The target was an IclR-ED domain-containing protein from Micrococcaceae.

Target sequence (possibly one domain of the protein): MEQLTANTNETSAISVWNGAEAIVVEQVASPHQVKHTAWIGTRYNKFESSSVRVFLAELPPALAADLVDSGRILRAKDDGLPEDIATHLKEVAHQAYAVNDGLSAEEEFGVSAPVRDYRGKAVGCITVSAPRSRVQKEGVKDSLVQAAQQAASEISIRLGWSASLPG

Starting minibinder sequence: SSSFFDEPITDEDFEEFRKEARRFLRKVNLPAMKAEYKELEEEGGGGSDEEKREIERRFAREMARSERAFAEAREAIREARRRRRQ

Predicted starting complex, target first:
Amino acid sequence: MEQLTANTNETSAISVWNGAEAIVVEQVASPHQVKHTAWIGTRYNKFESSSVRVFLAELPPALAADLVDSGRILRAKDDGLPEDIATHLKEVAHQAYAVNDGLSAEEEFGVSAPVRDYRGKAVGCITVSAPRSRVQKEGVKDSLVQAAQQAASEISIRLGWSASLPG
Amino acid sequence: SSSFFDEPITDEDFEEFRKEARRFLRKVNLPAMKAEYKELEEEGGGGSDEEKREIERRFAREMARSERAFAEAREAIREARRRRRQ
Repeated sequence: MEQLTANTNETSAISVWNGAEAIVVEQVASPHQVKHTAWIGTRYNKFESSSVRVFLAELPPALAADLVDSGRILRAKDDGLPEDIATHLKEVAHQAYAVNDGLSAEEEFGVSAPVRDYRGKAVGCITVSAPRSRVQKEGVKDSLVQAAQQAASEISIRLGWSASLPG
Repeated sequence: SSSFFDEPITDEDFEEFRKEARRFLRKVNLPAMKAEYKELEEEGGGGSDEEKREIERRFAREMARSERAFAEAREAIREARRRRRQ
């Protein structure tokens, strides 16, 4: 856990969900970055956000679709993600991460993984963010996915989650 | 077991998450500060005491900002729970 930013040299964040927004509650800035960033307290309600999709994948498909259709979750028509929200979110739930590879900002890459409690409920998520220029080398994106999932799993185990016992 | 979780988390679940998330932040901050100290020294000049204190103040401000964000997030989650009864 404590090596997440040091191992990846990228910014990491922890978020929670209020039913319609992912809210950043912690952040560790990259040692490469200028002094600091002010992402703590930021709320995300866009479908292309990797943290939002991790939380939406917890919801019944009809509710997730309704949040998008009603505009509670914003979705740009050309966001580069599949039109079939339910199938995509099923994939997110199955793989236990979501990626934003330049969908919000051309030069930004982000990956989020769920933090689960003893019930298996995603009560938070870990997000690792990096400039896309630093993730182009083969294997780097996969290593960021793994780092996010490992950090999320470590916290989840402390919350009583067992990966081998769904439910 | 339920396949889906459509309710915002409870106050108790939020507090358990907060404890572990705060534990994570504390464990990460010390190595991150040490890495910034090392970068100051490697850039030549060795970093003044004031520069090192500014690094510490920035981490302290981020810890305080995080505490406020947890308080605000708790209230946002409580409000979302109240609204689901409408």

All structures and effects on binding were computational predictions, not measurements.

## Step 1: Pro31Arg + Phe70Trp

The predicted affinity of the Pro31Arg + Phe70Trp variant came out ahead of the starting design's. In binder helix 1, Pro31 had made no steady contact, whereas arginine formed a salt bridge with target Glu2. In helix 2, Phe70 had rested on target strand residues Val25 and Glu26. Tryptophan kept both, reached target Val16 and hydrogen-bonded to Glu26, as its larger ring and indole NH allow. Either mutation could have contributed, and the pair was carried forward as the parent.

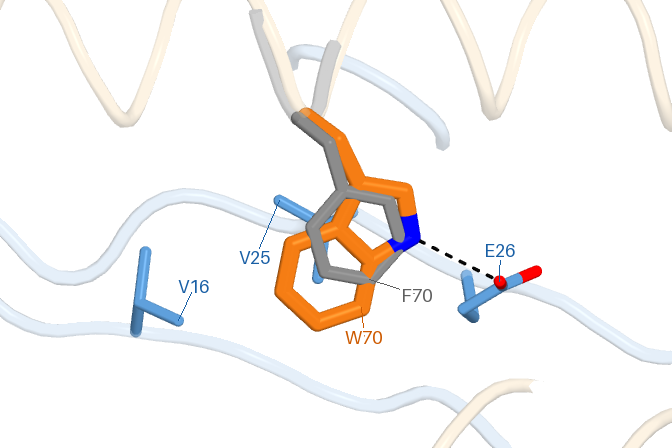
Phe70Trp, with the old side chain in gray, the new one in orange and target Val16, Val25 and Glu26 in blue. In every panel, a dashed line is a polar contact in that particular model; only those that persist from model to model count as bonds in the text.

## Step 2: Phe14Met + Glu62Leu

In silico, Phe14Met + Glu62Leu left affinity about the same. Methionine in helix 1 packed on target Val16 as phenylalanine had, suggesting that this contact did not need a ring. In helix 2, Glu62 had only grazed target Gln27 and Ile40, while leucine met target Ala29. The parent was retained.

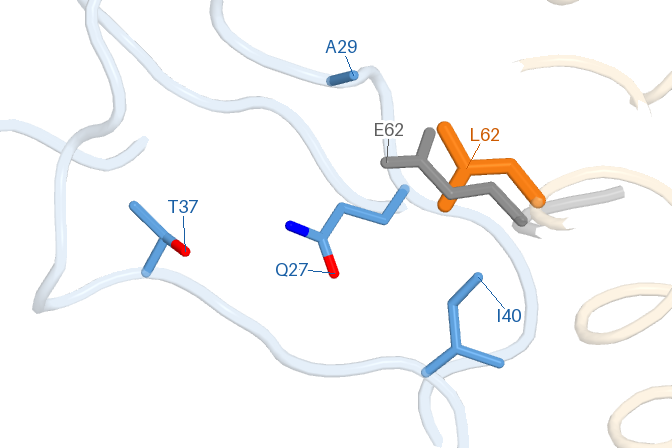
Glu62Leu with target Gln27, Ala29, Thr37 and Ile40.

## Step 3: Glu7Trp + Trp70Ile

With Glu7Trp + Trp70Ile in the binder, affinity was expected to fall sharply. Position 7, in the N-terminal loop, exchanged a backbone hydrogen bond to target Lys121 for packing on target Trp17, Gly19 and Leu59. Ile70 held only target Val25, losing Val16 and the Glu26 packing and hydrogen bond. A shorter side chain without a donor plausibly left this strand surface underfilled, although the loop mutation may also have hurt. Both were discarded.

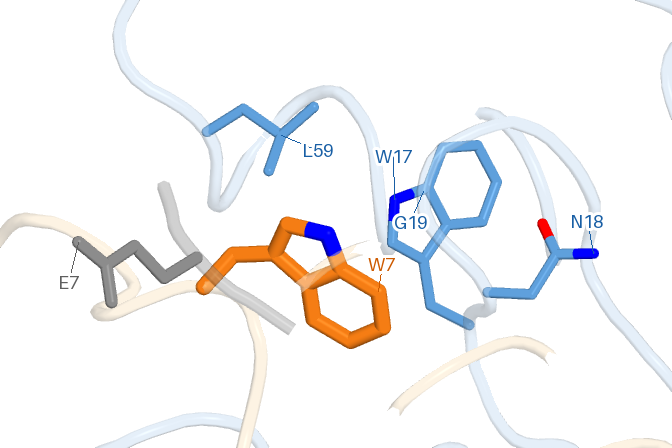
Glu7Trp with target Trp17, Asn18, Gly19 and Leu59.

## Step 4: Leu25Phe + Ala69Val

Leu25Phe + Ala69Val surpassed the parent in predicted affinity. Leu25, in helix 1, had packed on target Ile14, Glu26 and Val28. Phenylalanine added target Ser12, Ala13 and Gln27, spreading across both strands. In helix 2, valine kept alanine's contact with target Val25 and extended to target Ile40 and Gly41. Both larger hydrophobic side chains appeared to fill available space, though their contributions were not separated. This variant became the parent.

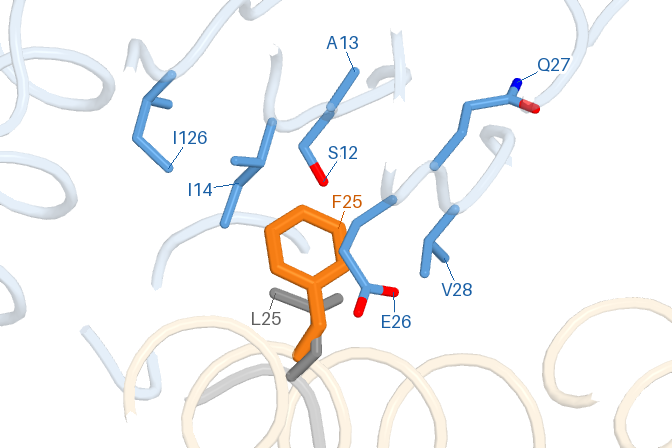
Leu25Phe with target Ser12, Ala13, Ile14, Glu26, Gln27, Val28 and Ile126.

## Step 5: Ala32Val + Ala76Ser

Modelling indicated that Ala32Val + Ala76Ser would not appreciably alter affinity. Both alanines had been at the fringe of the interface. Val32, in helix 1, packed on target Val28, and the Ser76 hydroxyl, in helix 2, hydrogen-bonded to target Asn18. Binder Phe24 and Lys27 meanwhile lost contact with the target's N-terminus, perhaps offsetting these additions. Neither mutation was kept.

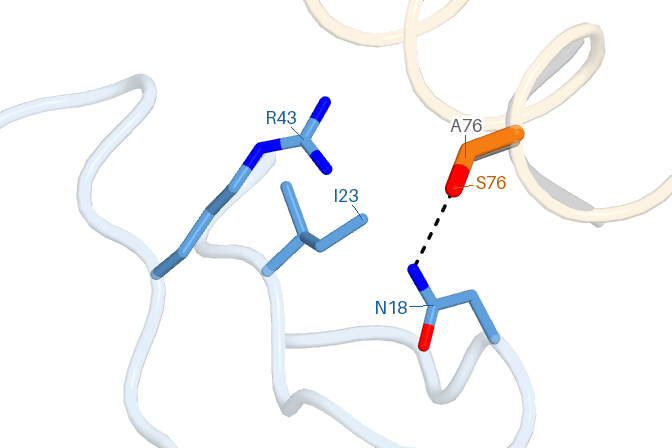
Ala76Ser with target Asn18, Ile23 and Arg43.

## Step 6: Phe5Leu + Lys27Arg

When the binder carried Phe5Leu + Lys27Arg, its computed affinity held steady. Phe5 had covered target loop residues Arg119, Gly120 and Lys121 and made a backbone hydrogen bond with target Glu58. Leucine merely brushed target Pro60 and Lys121. In helix 1, Arg27 gave up lysine's packing on target Met1 and scarcely reached target Glu154. The lost contacts apparently mattered little, and the parent stood.

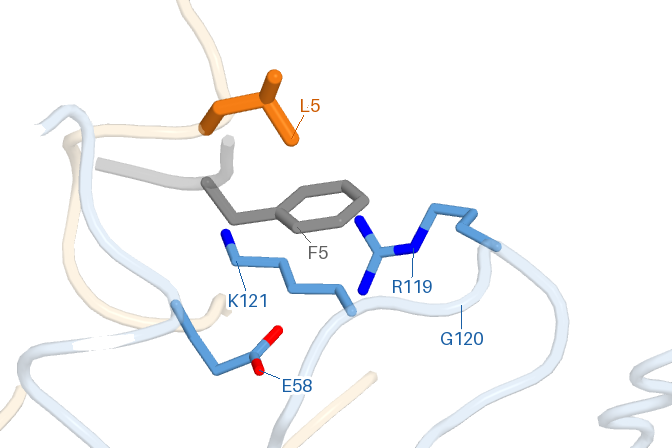
Phe5Leu with target Glu58, Arg119, Gly120 and Lys121.

## Step 7: Phe5Gln + Arg31Asn

The predicted affinity of Phe5Gln + Arg31Asn came out even with the parent's. Gln5 kept the backbone bond to target Glu58 and the packing on target Lys121, and its amide bonded to the backbone of target Ala122. Asn31 lost the salt bridge with target Glu2, while binder Lys27 gained one with target Glu154. The Glu2 bridge therefore seemed dispensable or replaceable, hinting that Trp70 mattered more in step 1. The pair was not adopted.

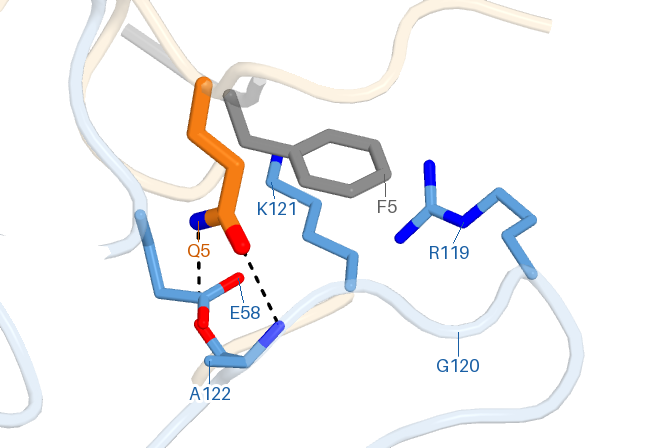
Phe5Gln with target Glu58, Arg119, Gly120, Lys121 and Ala122.

## Step 8: Phe4Tyr + Arg65Leu

In silico, Phe4Tyr + Arg65Leu made no clear difference to affinity. Tyrosine in the binder's loop lay on target Leu59, Pro60 and Pro61 just as phenylalanine had. In helix 2, Leu65 still packed on target Ile40 but could not reproduce arginine's hydrogen bond to its backbone. Nonpolar contact seemed sufficient there. The parent was unchanged.

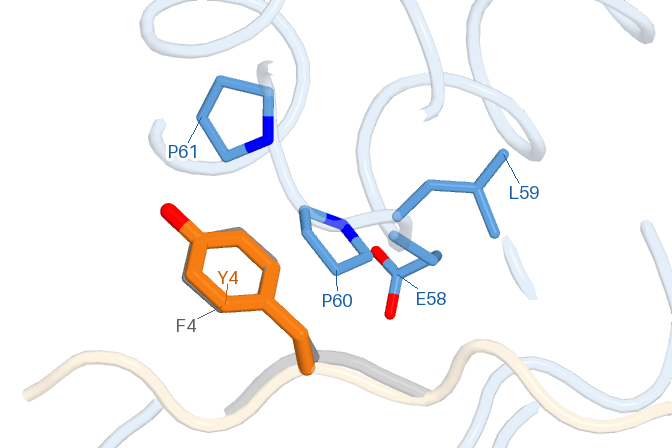
Phe4Tyr with target Glu58, Leu59, Pro60 and Pro61.

## Step 9: Phe4Val + Glu16Trp

Affinity was predicted to stay level with Phe4Val + Glu16Trp. The smaller Val4 made no steady contact, vacating target Leu59, Pro60 and Pro61. In helix 1, Glu16 had hardly reached target Leu159, whereas tryptophan packed on it and on target Tyr118. Gain and loss may have cancelled, or both sites may have been minor. Neither mutation was carried forward.

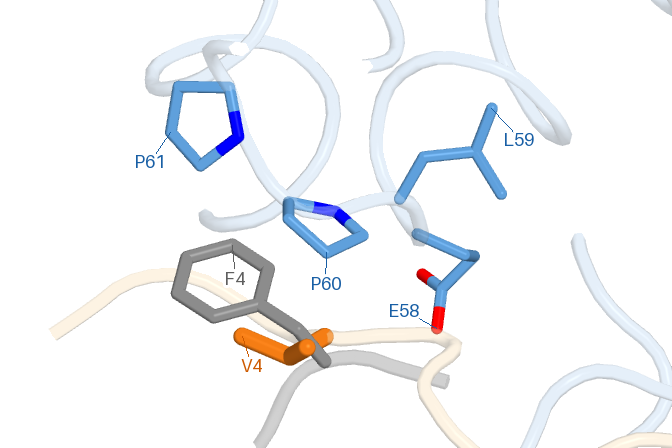
Phe4Val with target Glu58, Leu59, Pro60 and Pro61.

## Step 10: Glu16Ile + Phe17His

Glu16Ile + Phe17His roughly matched the parent in computed affinity. Ile16, like glutamate, only skimmed target Leu159. Phe17, in helix 1, had occupied a hydrophobic patch of target Ile14, Val16, Val115, Val123 and Gly124. The more polar histidine kept only Val123, bonded to its backbone and reached Leu159. New polar contacts from binder Asp6 and Asp13 may have compensated, but the contacts did not fully explain the tolerance. The parent was retained.

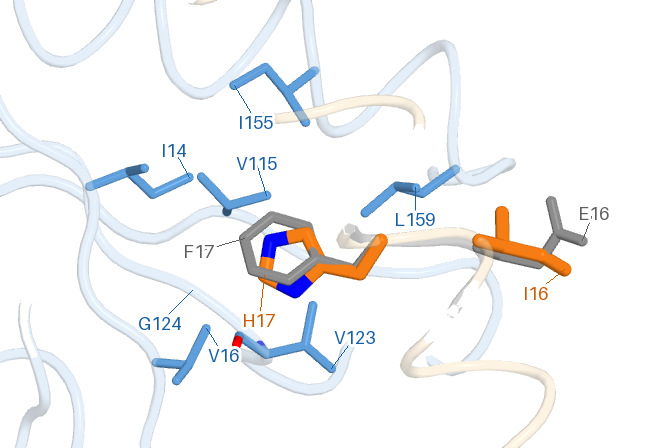
Phe17His and Glu16Ile with target Ile14, Val16, Val115, Val123, Gly124, Ile155 and Leu159.

## Step 11: Asp13Asn + Asn29Arg

The models gave Asp13Asn + Asn29Arg, both in helix 1, no clear effect on affinity. Asp13 had formed a salt bridge with target Arg119 while lying near the like-charged target Asp117. Neutral asparagine traded both for a hydrogen bond to Asp117. Asn29 had been marginal, whereas arginine paired with target Glu26 and packed on target Val28. Binder Phe4 also lost its contacts. The variant was set aside.

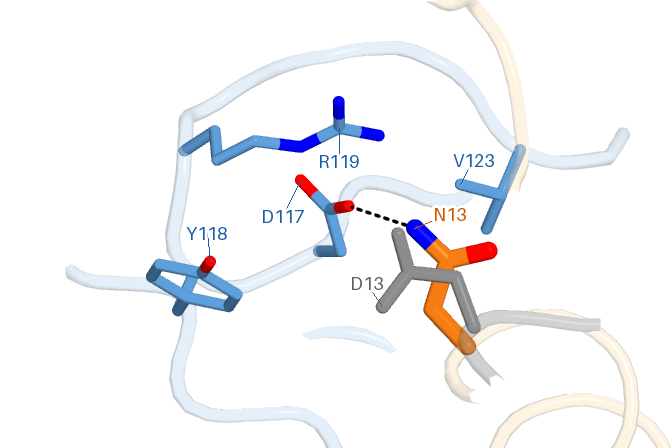
Asp13Asn with target Asp117, Tyr118, Arg119 and Val123.

## Step 12: Phe24Trp + Glu62Arg

With Phe24Trp + Glu62Arg, the binder's affinity was expected to remain about the same. In helix 1, Trp24 kept phenylalanine's packing on target helix residues Ala151 and Ile155, lost target Met1 and Leu4, and hydrogen-bonded to target Glu154. Either aromatic ring appeared to suit this site. Arg62 packed on target Ile40, which glutamate had only grazed. The parent stood.

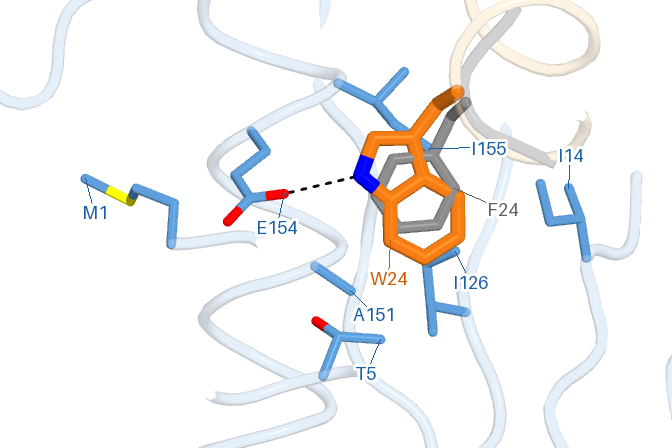
Phe24Trp with target Met1, Thr5, Ile14, Ile126, Ala151, Glu154 and Ile155.

## Step 13: Trp70Val + Ile77Phe

The predicted affinity of Trp70Val + Ile77Phe came out far behind the parent's. The binder could not be placed reliably on the target, so the new contacts were unknown. In the parent, Trp70 had spanned target Val16, Val25 and Glu26, and Ile77, further along helix 2, had touched target Asn18. Together with step 3, this suggested that short, branched side chains could not replace the ring at position 70, although the bulkier Phe77 may have contributed. Both mutations were rejected.

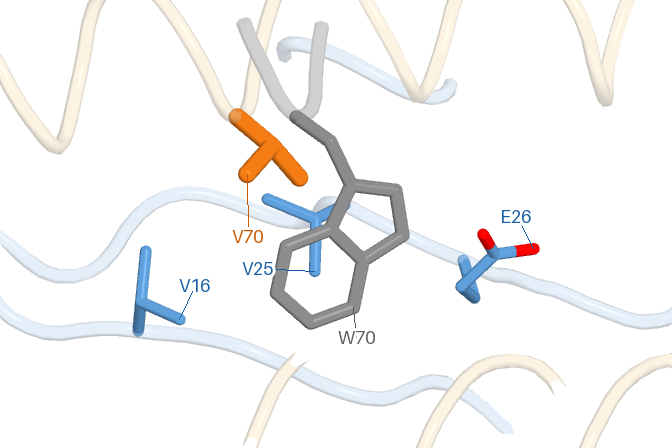
Trp70Val with target Val16, Val25 and Glu26.

## Step 14: Phe5Ile + Asp13Val

In silico, Phe5Ile + Asp13Val left affinity essentially unchanged. Ile5 kept target Gly120 and Lys121 but lost target Arg119 and the backbone bond to target Glu58. Val13 packed on target Asp117, removing both the charge repulsion and the Arg119 salt bridge. As in step 11, those opposing effects may have balanced. The pair was not adopted.

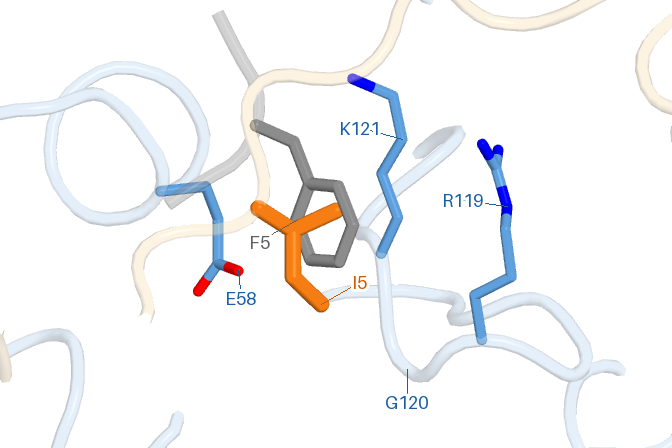
Phe5Ile with target Glu58, Arg119, Gly120 and Lys121.

## Step 15: Ile9Tyr + Glu20Trp

When the binder carried Ile9Tyr + Glu20Trp, its predicted affinity held steady. In the loop, Tyr9 kept isoleucine's contact with target Val123 and exchanged target Lys121 for Arg119. In helix 1, Trp20 packed on target Arg158 and Leu159 as glutamate had, but without the Arg158 salt bridge. The added bulk brought no evident benefit, and the parent was retained.

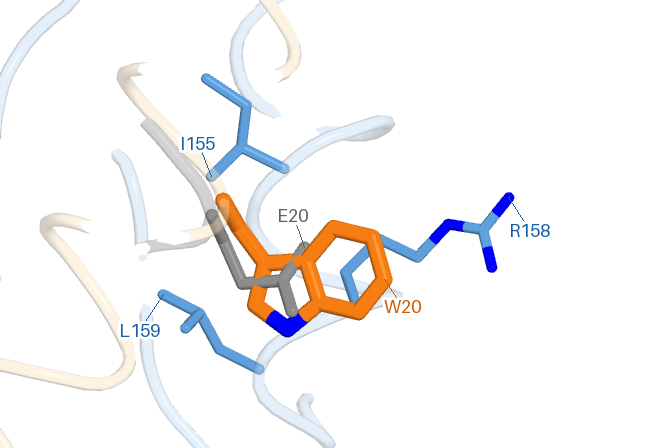
Glu20Trp with target Ile155, Arg158 and Leu159.

## Final design and target preferences

The best design was the step 4 variant, carrying Leu25Phe + Pro31Arg + Ala69Val + Phe70Trp. Its interface was modelled with confidence, and its predicted affinity exceeded the starting design's.

Final sequence: SSSFFDEPITDEDFEEFRKEARRFFRKVNLRAMKAEYKELEEEGGGGSDEEKREIERRFAREMARSERVWAEAREAIREARRRRRQ

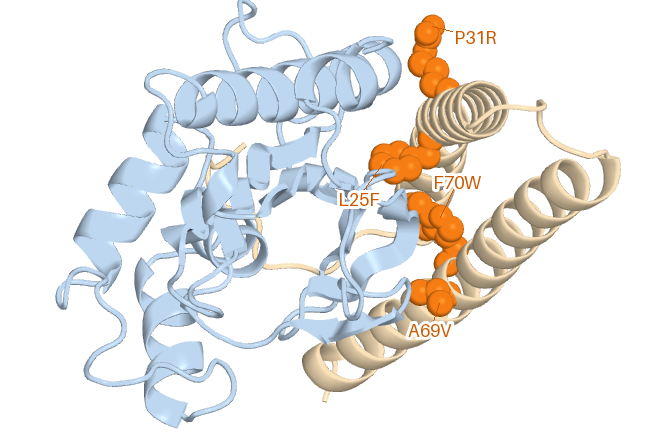
The final complex, with the target in pale blue, the binder in pale orange and side chains differing from the start as orange spheres.

The predictions favored close hydrophobic coverage of the target's strands around Ile14, Val16 and Val25 to Val28. On the binder, this meant a large aromatic at position 70, preferably tryptophan with its hydrogen bond to target Glu26, along with phenylalanine at 25 and a small hydrophobe such as valine at 69. These assignments remained inferences, because mutations were always made in pairs.

Binder positions 17 and 24 supplied further ring packing, but accepted histidine and tryptophan, respectively. Loop positions 4, 5 and 9 were permissive, and the salt bridges from positions 13, 20 and 31 could each be lost without a clear predicted penalty. Extra peripheral contacts brought no clear gain. The predictions argued most strongly against short, branched side chains at position 70, and left tryptophan at 7 and phenylalanine at 77 suspect, since each had accompanied such a mutation.